Nanobody Mutations against the UPF0235 Protein A2511_10715

A lysine sits on a helix among phenylalanines, a positive charge in greasy, aromatic company. It is the most distinctive residue of the site considered here, on the bacterial UPF0235 protein A2511_10715. The binder is a nanobody, a single antibody domain that meets its target mainly through three loops, CDR1, CDR2 and CDR3. The structures and the verdicts on binding are all computed; they reflect how good an interface is predicted to be, and no experiment stands behind them.

Target sequence: MDCLHLEKDGSITILIYVQPRSSKTAIQGFHAGALKLCTTAPPVDGKANTAITQFIAKFFGIPKSGVTLKKGDQSRHKSFSLKGLTLDQAQAALAEI

Starting nanobody sequence: QVQLQESGGGLVQAGGSLRLSCAASGSTSSINVLGWYRQAPGKQRELVAAIYKGGGTDYANSVKGRFTISRDNAANTVYLQMNSLKPEDTAVYYCNVDTFAGGILLGDYWGQGTQVTVSS

Structure prediction before any mutation:
């Protein structure tokens, strides 16, 4: 998957494109090689980053401590580090959408 | 649809133990996270512990080392073992599950709650 990158330390980087001002938070496919995530909050709000982190953790079935924002604190184009799952597990979760 | 039934609450003296159970039924294969929350009078509902589909866990700082969340996949049941109970643990405890329909988090499945009262 273009949105998933296995790092040499075993963590996974996921690329997220945030579409704000939606009626609910949901995955809606892909955007230019990133996972498209619709949100109810603006992507530049710290509360929005917290909500996205929690969503990612729940979706992949890993603890919140295993999900860390890497880049895009103030941007629609964000990347997160995922720890506590394999690349195969992450790919399988995305294949179900 | 998921239905949740909590049990195991009650009255216990400080320092005592209780084990809460949450039995899940219905469409349980889509459950990614099971959690225990609690709400004391006049306070907001707070996360106590969560167990994830992959087996990882989270705990509130106030319960670390005293509470243990676990699951029995065959029985579709989640447990909260609560040891070294304190009066501050007095609350209604709720079971919650997060499920997904495709890429949509549903997250609205709650049990009715079970009262835990810790006397000093």
């Amino acid at each position: 998957m273009d949105c998933l990158h296995l790092e040499k330390d075993g963590s996974i980087t996921i690329l997220i494109y945030v579409q704000p001002r939606s009626s609910k938070t949901a995955i809606q496919g892909f955007h230019a090689g990133a996972l498209k995530l619709c949100t109810t909050a603006p992507p530049v709000d710290g509360k929005a980053n917290t909500a996205i982190t929690q969503f990612i953790a729940k979706f992949f079935g890993i603890p919140k401590s295993g999900v860390t924002l890497k880049k895009g604190d103030q941007s629609r184009h964000k990347s997160f580090s995922l720890k506590g799952l394999t690349l195969d597990q992450a790919q399988a979760a995305l294949a179900e959408i | 649809q998921v239905q949740l039934q909590e049990s195991g609450g009650g009255l216990v003296q400080a320092g005592g133990s209780l084990r809460l159970s949450c039995a899940a039924s219905g469409s349980t294969s889509s459950i990614n996270v099971l959690g225990w929350y609690r709400q004391a009078p006049g306070k907001q509902r707070e996360l106590v512990a969560a167990i994830y589909k992959g087996g990882g866990t989270d705990y509130a700082n106030s319960v670390k080392g005293r509470f243990t969340i676990s699951r029995d996949n065959a029985a579709n049941t989640v447990y909260l073992q609560m040891n070294s109970l304190k009066p501050e643990d007095t609350a209604v405890y709720y079971c919650n599950v997060d499920t997904f329909a495709g890429g949509i988090l549903l997250g609205d499945y709650w049990g009715q709650g079970t009262q835990v009262t810790v006397s000093s």

Residues are numbered sequentially along each chain, not by an antibody scheme. The lysine is the target's Lys58, and its neighbors are Phe55, Phe59 and Phe60. Beside them runs the loop Gly61, Ile62 and Pro63. Ala26 and Ile27 lie on a strand, with Lys24 and Thr25 in the loop before it, and Leu85, Gln89, Glu96 and Ile97 complete the surroundings. Most of this surface is nonpolar, with charge at a few points. Each trial below changes the reference, meaning the best design so far, and the first reference is the starting nanobody.

Trial 1 takes Gly103Arg and Leu105Thr, both in CDR3. Binding to the target is predicted to be diminished by the pair, and the reference stays as it was. Arginine brings length and positive charge where there was only a hydrogen, and threonine is smaller and more polar than leucine. Neither the starting design nor the variant settles into a placement that can be trusted, however, so there are no contacts to explain the result.

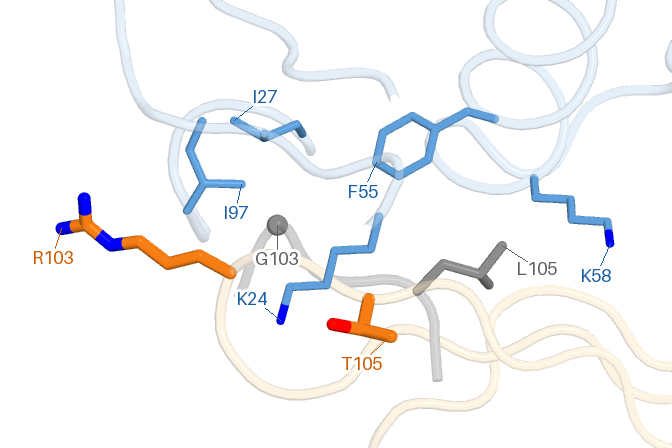
Close-up of Gly103Arg and Leu105Thr, with the old side chains in gray, the new ones in orange and the target's Lys24, Ile27, Phe55, Lys58 and Ile97 in blue. Each close-up shows one of several predicted models, with close polar atoms joined by dashes; the text follows the consensus of the predictions, so the two can differ.

Trial 2 places Gly54Ala, in CDR2, and Ile104Val, in CDR3, in the reference. Together they are predicted to shift binding very favorably, a large gain, and the double mutant becomes the new reference. A credible placement now appears. In it the backbone of Ala54 hydrogen-bonds to the backbone of the target's Gly61, and Val104 lightly meets Lys24 and Ala26. Alanine allows a loop less freedom than glycine, which may help, but the trial cannot divide the credit between the two mutations.

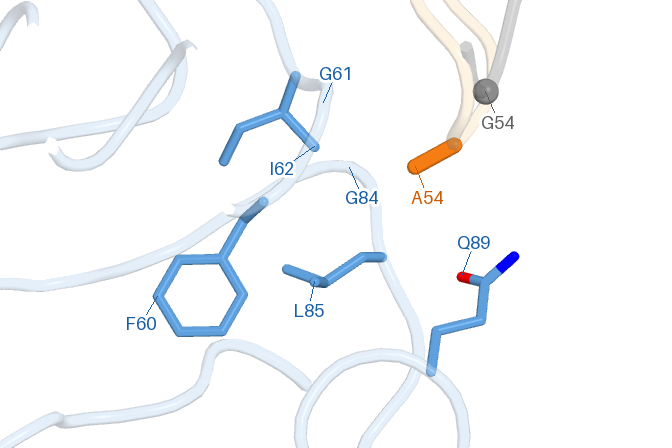
Close-up of Gly54Ala, with the target's Phe60, Gly61, Ile62, Gly84, Leu85 and Gln89.

Trial 3 has the binder undergo Asp98Gln and Leu105Pro, both in CDR3. The complex is expected to form more readily, and the pair is carried forward. Asp98 lay against the target's Lys58 and formed a salt bridge with it; Gln98 keeps the contact but, being uncharged, loses the bridge. Leu105 only grazed Phe55, whereas Pro105 rests firmly on both Ala26 and Phe55. The contacts therefore improve at 105 and weaken at 98, though this trial alone does not separate the two effects.

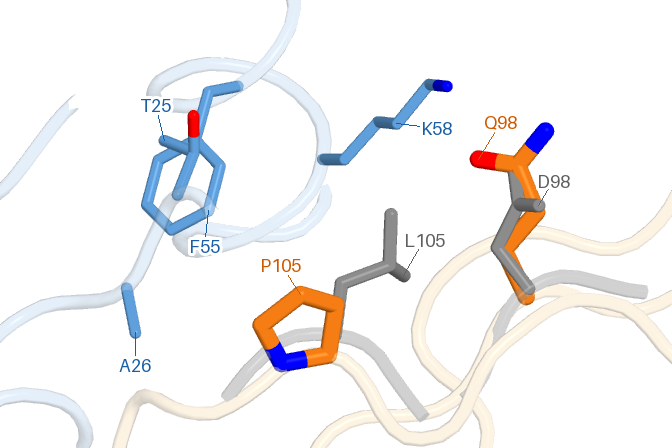
Close-up of Asp98Gln and Leu105Pro, with the target's Thr25, Ala26, Phe55 and Lys58.

Trial 4 models Ala54Ser, in CDR2, with Gly102Ser, in CDR3. The complex is predicted to be strongly destabilized, and the reference is kept. In the reference, Ala54 holds its backbone bond to the target's Gly61, and Gly102 lightly meets Glu96 and Ile97. The variant has no reliable placement, so neither contact can be traced. Both serines are small, and a serine backbone can still hydrogen-bond, so the contacts do not show why the loss is so large.

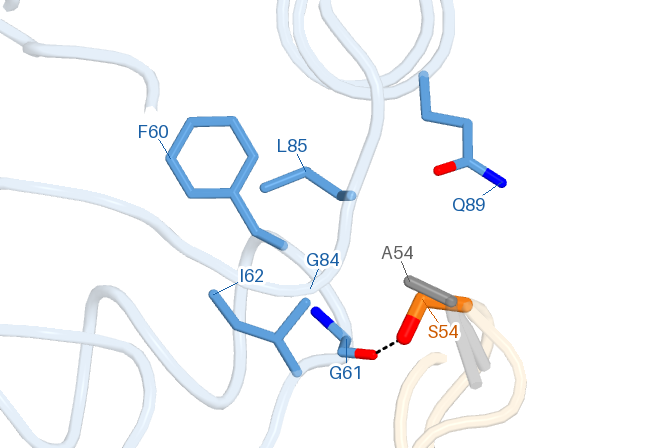
Close-up of Ala54Ser, with the target's Phe60, Gly61, Ile62, Gly84, Leu85 and Gln89.

Trial 5 combines Tyr52Gln, in CDR2, with Phe100Tyr, in CDR3. The annotation would read: probably a much worse binder. The reference is unchanged. Tyr52 had rested on the target's Gly61, Ile62 and Pro63, and Phe100 on Phe55, Lys58 and Phe59. With the mutations, no dependable placement remains. Glutamine gives up an aromatic ring, and tyrosine adds a polar hydroxyl to a largely greasy contact; either could plausibly hurt, and the trial does not say which does.

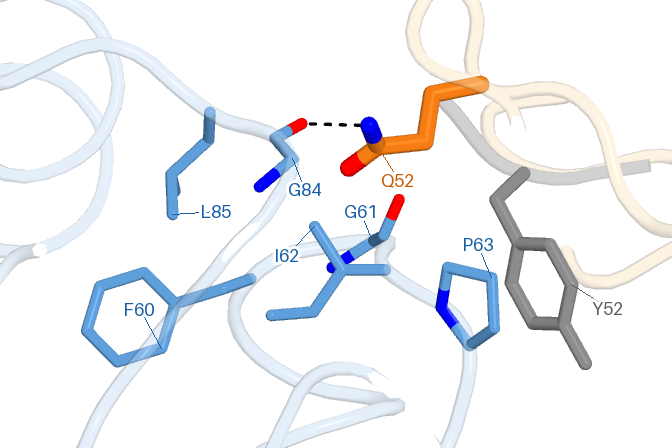
Close-up of Tyr52Gln, with the target's Phe60, Gly61, Ile62, Pro63, Gly84 and Leu85.

Trial 6 examines Tyr52His, in CDR2, and Gly102Phe, in CDR3. Binding to the target is predicted to be greatly diminished by them, and the reference stands. His52 still rests on the target's Ile62 and Pro63 but no longer on Gly61, and Phe102 meets Glu96 and Ile97 as lightly as glycine did. The larger losses lie elsewhere: the Asn32 hydrogen bond to the backbone of Phe59, the contact of Gln98 with Lys58, and the backbone bond between Gly103 and Ile27. A bulky phenylalanine in place of glycine may disturb the loop, but the histidine could share the blame.

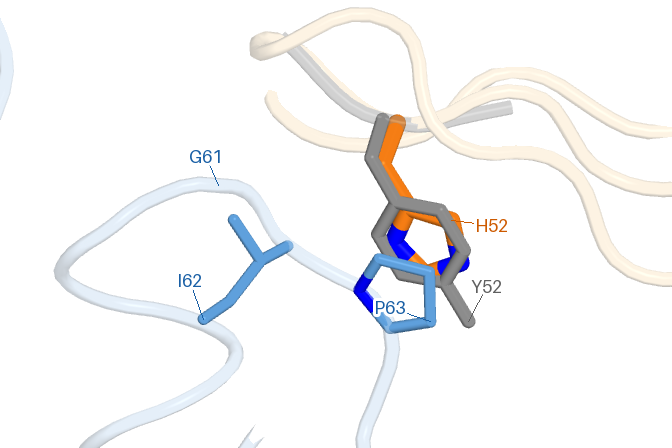
Close-up of Tyr52His, with the target's Gly61, Ile62 and Pro63.

Trial 7 places Val33Ala, in CDR1, and Asp58Trp, in CDR2, in the reference. They are predicted to shift binding very unfavorably, and neither is carried forward. The binder's Val33 had touched the target's Lys58 lightly, and the binder's own Asp58 had done the same with the target's Pro63 and Lys64. No trustworthy placement survives. Tryptophan replaces a small acid near Lys64 with a large, uncharged ring, which may be part of the cause, but the effect of Val33Ala is not separated from it.

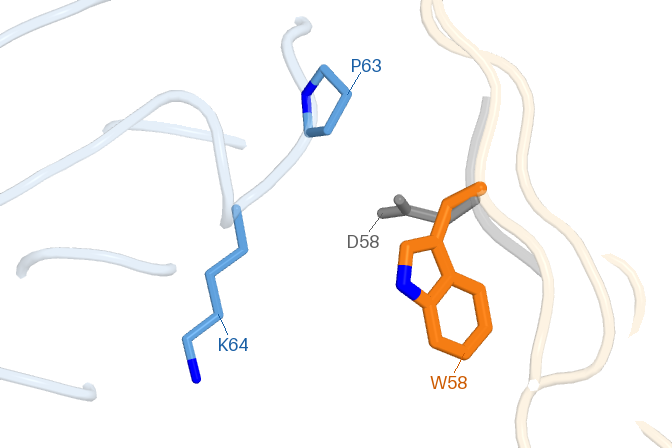
Close-up of Asp58Trp, with the variant laid onto the earlier design's pose, and the target's Pro63 and Lys64.

Trial 8 has the binder undergo a single mutation, Pro105Thr, in CDR3. The complex is expected to form far less readily, and proline stays. Pro105 had rested on the target's Ala26 and Phe55; with threonine the placement is no longer reliable. Because nothing else changes, the loss belongs to this position. Threonine is more polar than proline, and so probably suits this nonpolar patch less well.

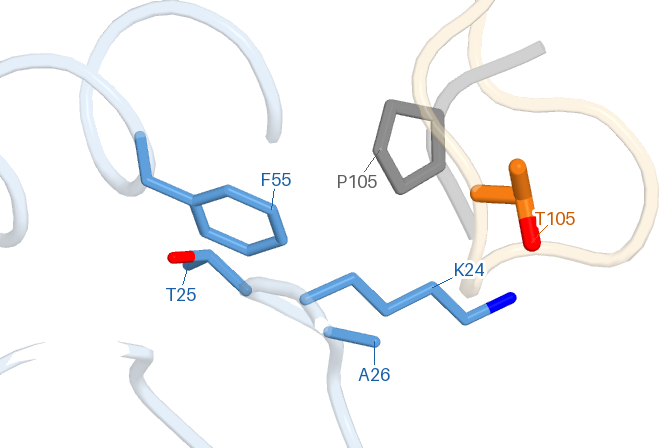
Close-up of Pro105Thr, with the target's Lys24, Thr25, Ala26 and Phe55.

Trial 9 models Phe100Gln and Val104Ile, both in CDR3. The complex is predicted to be strongly destabilized, and the reference remains. Phe100 had covered the target's Phe55, Lys58 and Phe59, while Val104 had lightly touched Ala26. Neither contact can be found with confidence afterward. Glutamine is polar and has no ring, so it is a poor substitute among phenylalanines. Val104Ile restores the starting residue at 104, and its share of the loss is unknown.

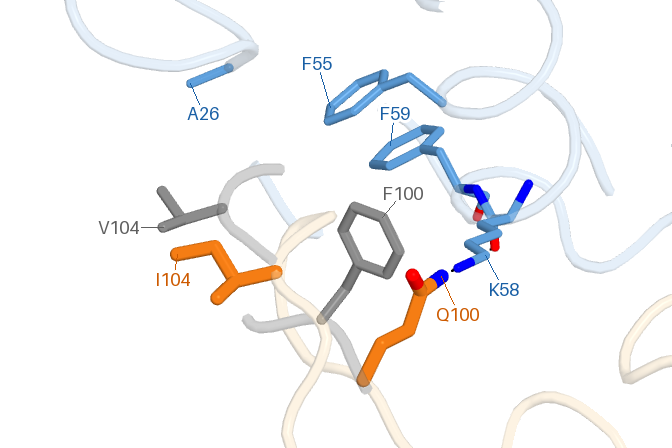
Close-up of Phe100Gln and Val104Ile, with the target's Ala26, Phe55, Lys58 and Phe59.

Trial 10 makes one mutation, Gln98Asp, in CDR3. The annotation would read: probably a better binder. It becomes the new reference. Gln98 lay against the target's Lys58, and Asp98 does so too while regaining the salt bridge, so the likely reason is the attraction of opposite charges. The trial also clarifies an earlier one. The reference now differs from that of Trial 2 only by Leu105Pro, and it is predicted to be better, so the proline helps in its own right.

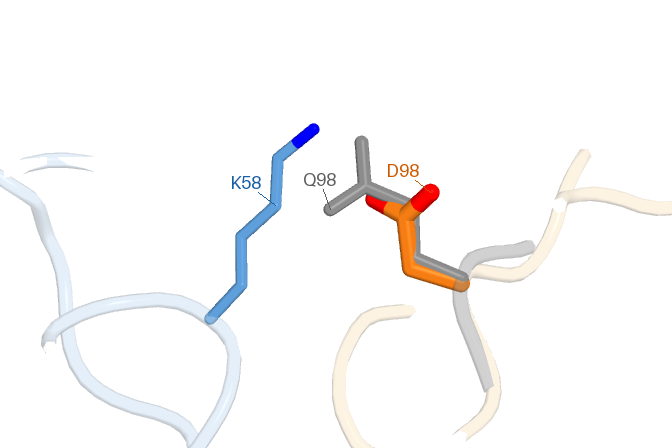
Close-up of Gln98Asp, with the target's Lys58.

Trial 11 examines Gly102Glu, in CDR3, on its own. Binding to the target is predicted to be greatly diminished by it, and glycine is retained. Gly102 had lightly touched the target's Phe59, Glu96 and Ile97; Glu102 keeps only the light touches on Glu96 and Ile97. Placing a second negative charge beside Glu96 probably causes repulsion.

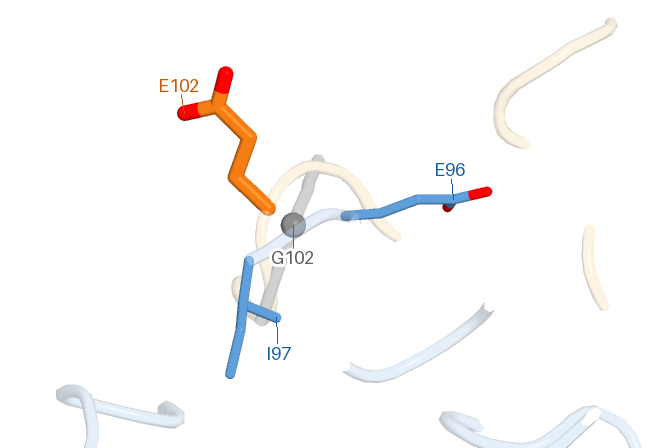
Close-up of Gly102Glu, with the target's Glu96 and Ile97.

Trial 12 places Lys53Thr, in CDR2, and Gly103Ile, in CDR3, in the reference. Binding is predicted to shift very unfavorably, and both are dropped. Each original residue had made a backbone-to-backbone hydrogen bond, Lys53 with the target's Gly61 and Gly103 with Ile27, and neither bond can be located reliably now. Isoleucine is far bulkier than glycine and may not fit so close to the strand, but the threonine was changed at the same time.

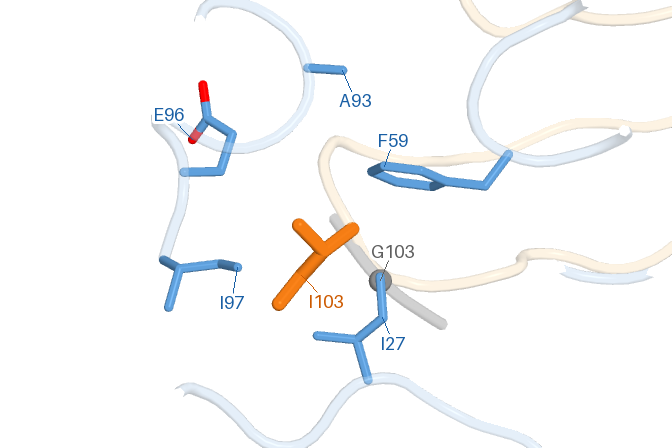
Close-up of Gly103Ile, with the target's Ile27, Phe59, Ala93, Glu96 and Ile97.

Trial 13 has the binder undergo Asn32Asp, in CDR1, alone. The complex is expected to form far less readily, and asparagine stays. The Asn32 side chain had hydrogen-bonded to the target's backbone at Lys58 and Phe59, and the variant has no dependable placement. Aspartate is almost the same size but carries a negative charge in place of a neutral amide, so the amide itself is probably what matters.

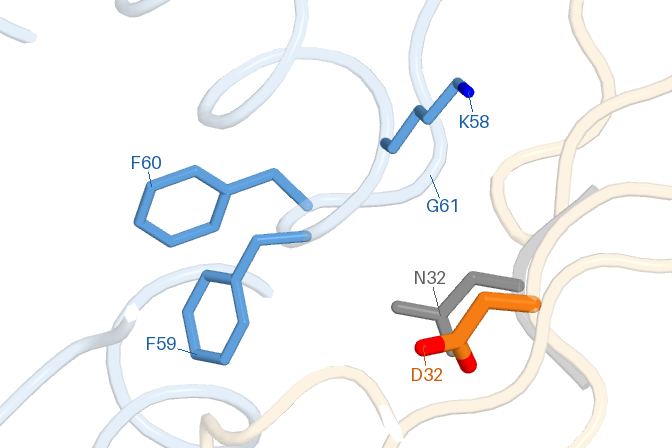
Close-up of Asn32Asp, with the target's Lys58, Phe59, Phe60 and Gly61.

Trial 14 models Ala54Tyr, in CDR2, alone. The complex is predicted to be destabilized, plainly though not drastically, and alanine is kept. Tyr54 reaches the target's Leu85 and Gln89, and the neighboring Lys53 now rests on Gly61, but the backbone bond from position 54 to Gly61 is gone. The new contacts apparently do not repay that loss.

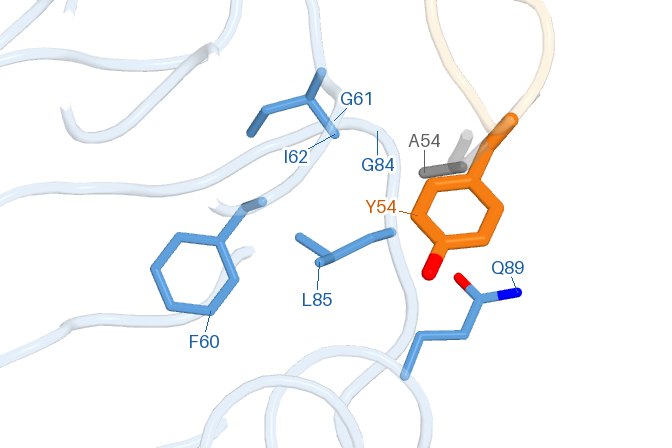
Close-up of Ala54Tyr, with the target's Phe60, Gly61, Ile62, Gly84, Leu85 and Gln89.

Trial 15 makes the single mutation Thr99Ile, in CDR3. The annotation would read: probably a better binder. It is carried forward. Neither threonine nor isoleucine has a lasting contact with the target, so the contacts do not explain the gain. An effect within the binder's own loop is possible, but nothing here demonstrates it.

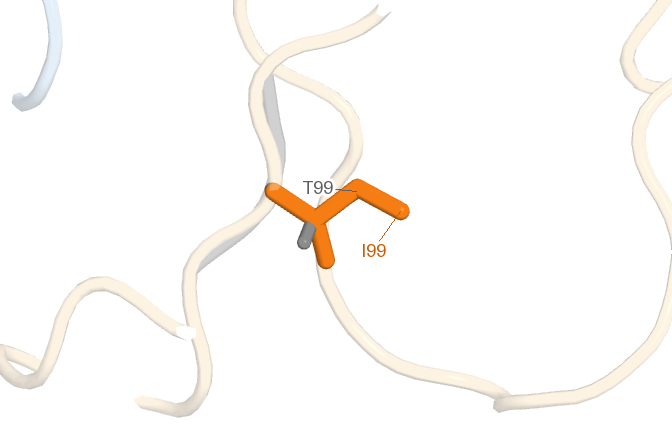
Close-up of Thr99Ile, where no target residue is close enough to be drawn.

Trial 16 examines Phe100Val and Val104Leu, both in CDR3. Binding to the target is predicted to be greatly diminished by them, and the reference holds. Val100 still rests on the target's Phe59 but loses Phe55 and Lys58, while Leu104 keeps a light touch on Ala26 and loses the one on Lys24. Valine is nonpolar like phenylalanine but much smaller, so it probably covers too little of the surface, although Val104Leu may contribute.

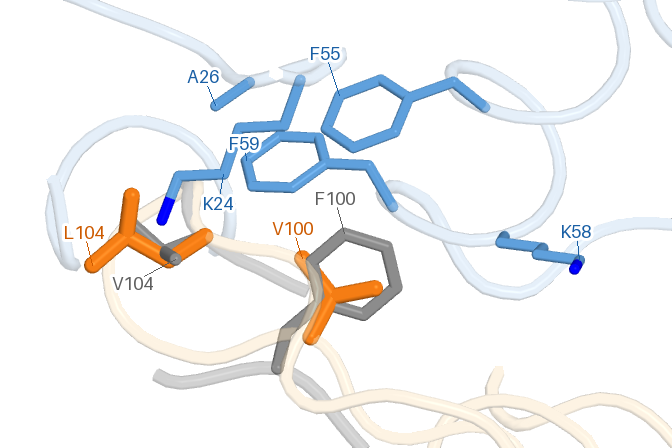
Close-up of Phe100Val and Val104Leu, with the target's Lys24, Ala26, Phe55, Lys58 and Phe59.

Trial 17 places Asn32Ile, in CDR1, and Ala54Asn, in CDR2, in the reference. They are predicted to shift binding very unfavorably, and neither is kept. The reference had the Asn32 side chain bonded to the backbone of the target's Lys58 and Phe59, and the Ala54 backbone bonded to Gly61; the variant has no reliable placement. An isoleucine side chain cannot hydrogen-bond at all, a probable part of the loss, but the asparagine at 54 is not tested separately.

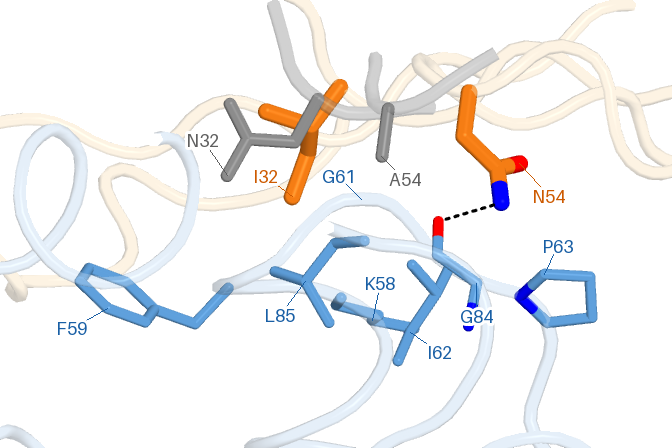
Close-up of Asn32Ile and Ala54Asn, with the target's Lys58, Phe59, Gly61, Ile62, Pro63, Gly84 and Leu85.

The best design overall is therefore the one from Trial 15. It differs from the starting nanobody by Gly54Ala, Thr99Ile, Ile104Val and Leu105Pro, with Asp98 back in its original place, and it is predicted to be a far better binder than the start.

Final nanobody sequence: QVQLQESGGGLVQAGGSLRLSCAASGSTSSINVLGWYRQAPGKQRELVAAIYKAGGTDYANSVKGRFTISRDNAANTVYLQMNSLKPEDTAVYYCNVDIFAGGVPLGDYWGQGTQVTVSS

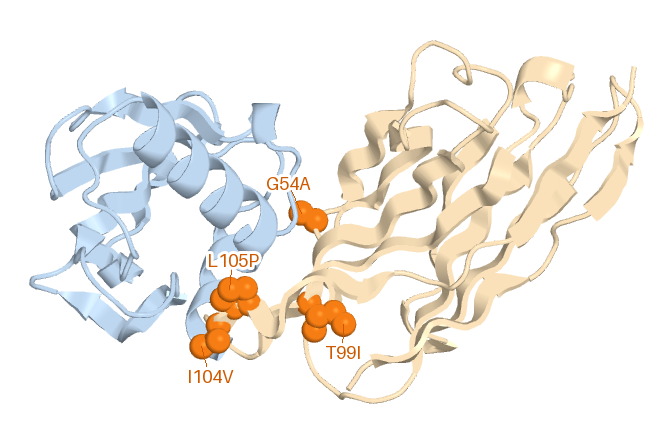
The whole final complex, with the target in pale blue, the binder in pale orange and the side chains that differ from the start as orange spheres.

What the predictions favor for this target is a greasy CDR3 with one well-placed acid, supported by hydrogen bonds from all three loops. Position 98 wants an aspartate to pair with the target's Lys58. Position 105 wants proline against Ala26 and Phe55, and threonine there should be avoided. Position 32 wants the neutral amide of asparagine, not an acid. Position 102 is best left as glycine, and a negative charge near Glu96 is to be avoided.

Other lessons are less certain, because mutations came in pairs. Phenylalanine at 100 appears to need both its ring and its size, since tyrosine, glutamine and valine all accompany large losses. Tyrosine at 52 looks similarly valuable against Gly61, Ile62 and Pro63. At 54 alanine is favored; tyrosine alone is worse, and serine and asparagine fail in company, so small size may not be enough. Lys53 and Gly103 contribute through their backbones, and replacing them is a risk. The benefit of isoleucine at 99 is predicted but unexplained, a reminder that contacts do not account for everything.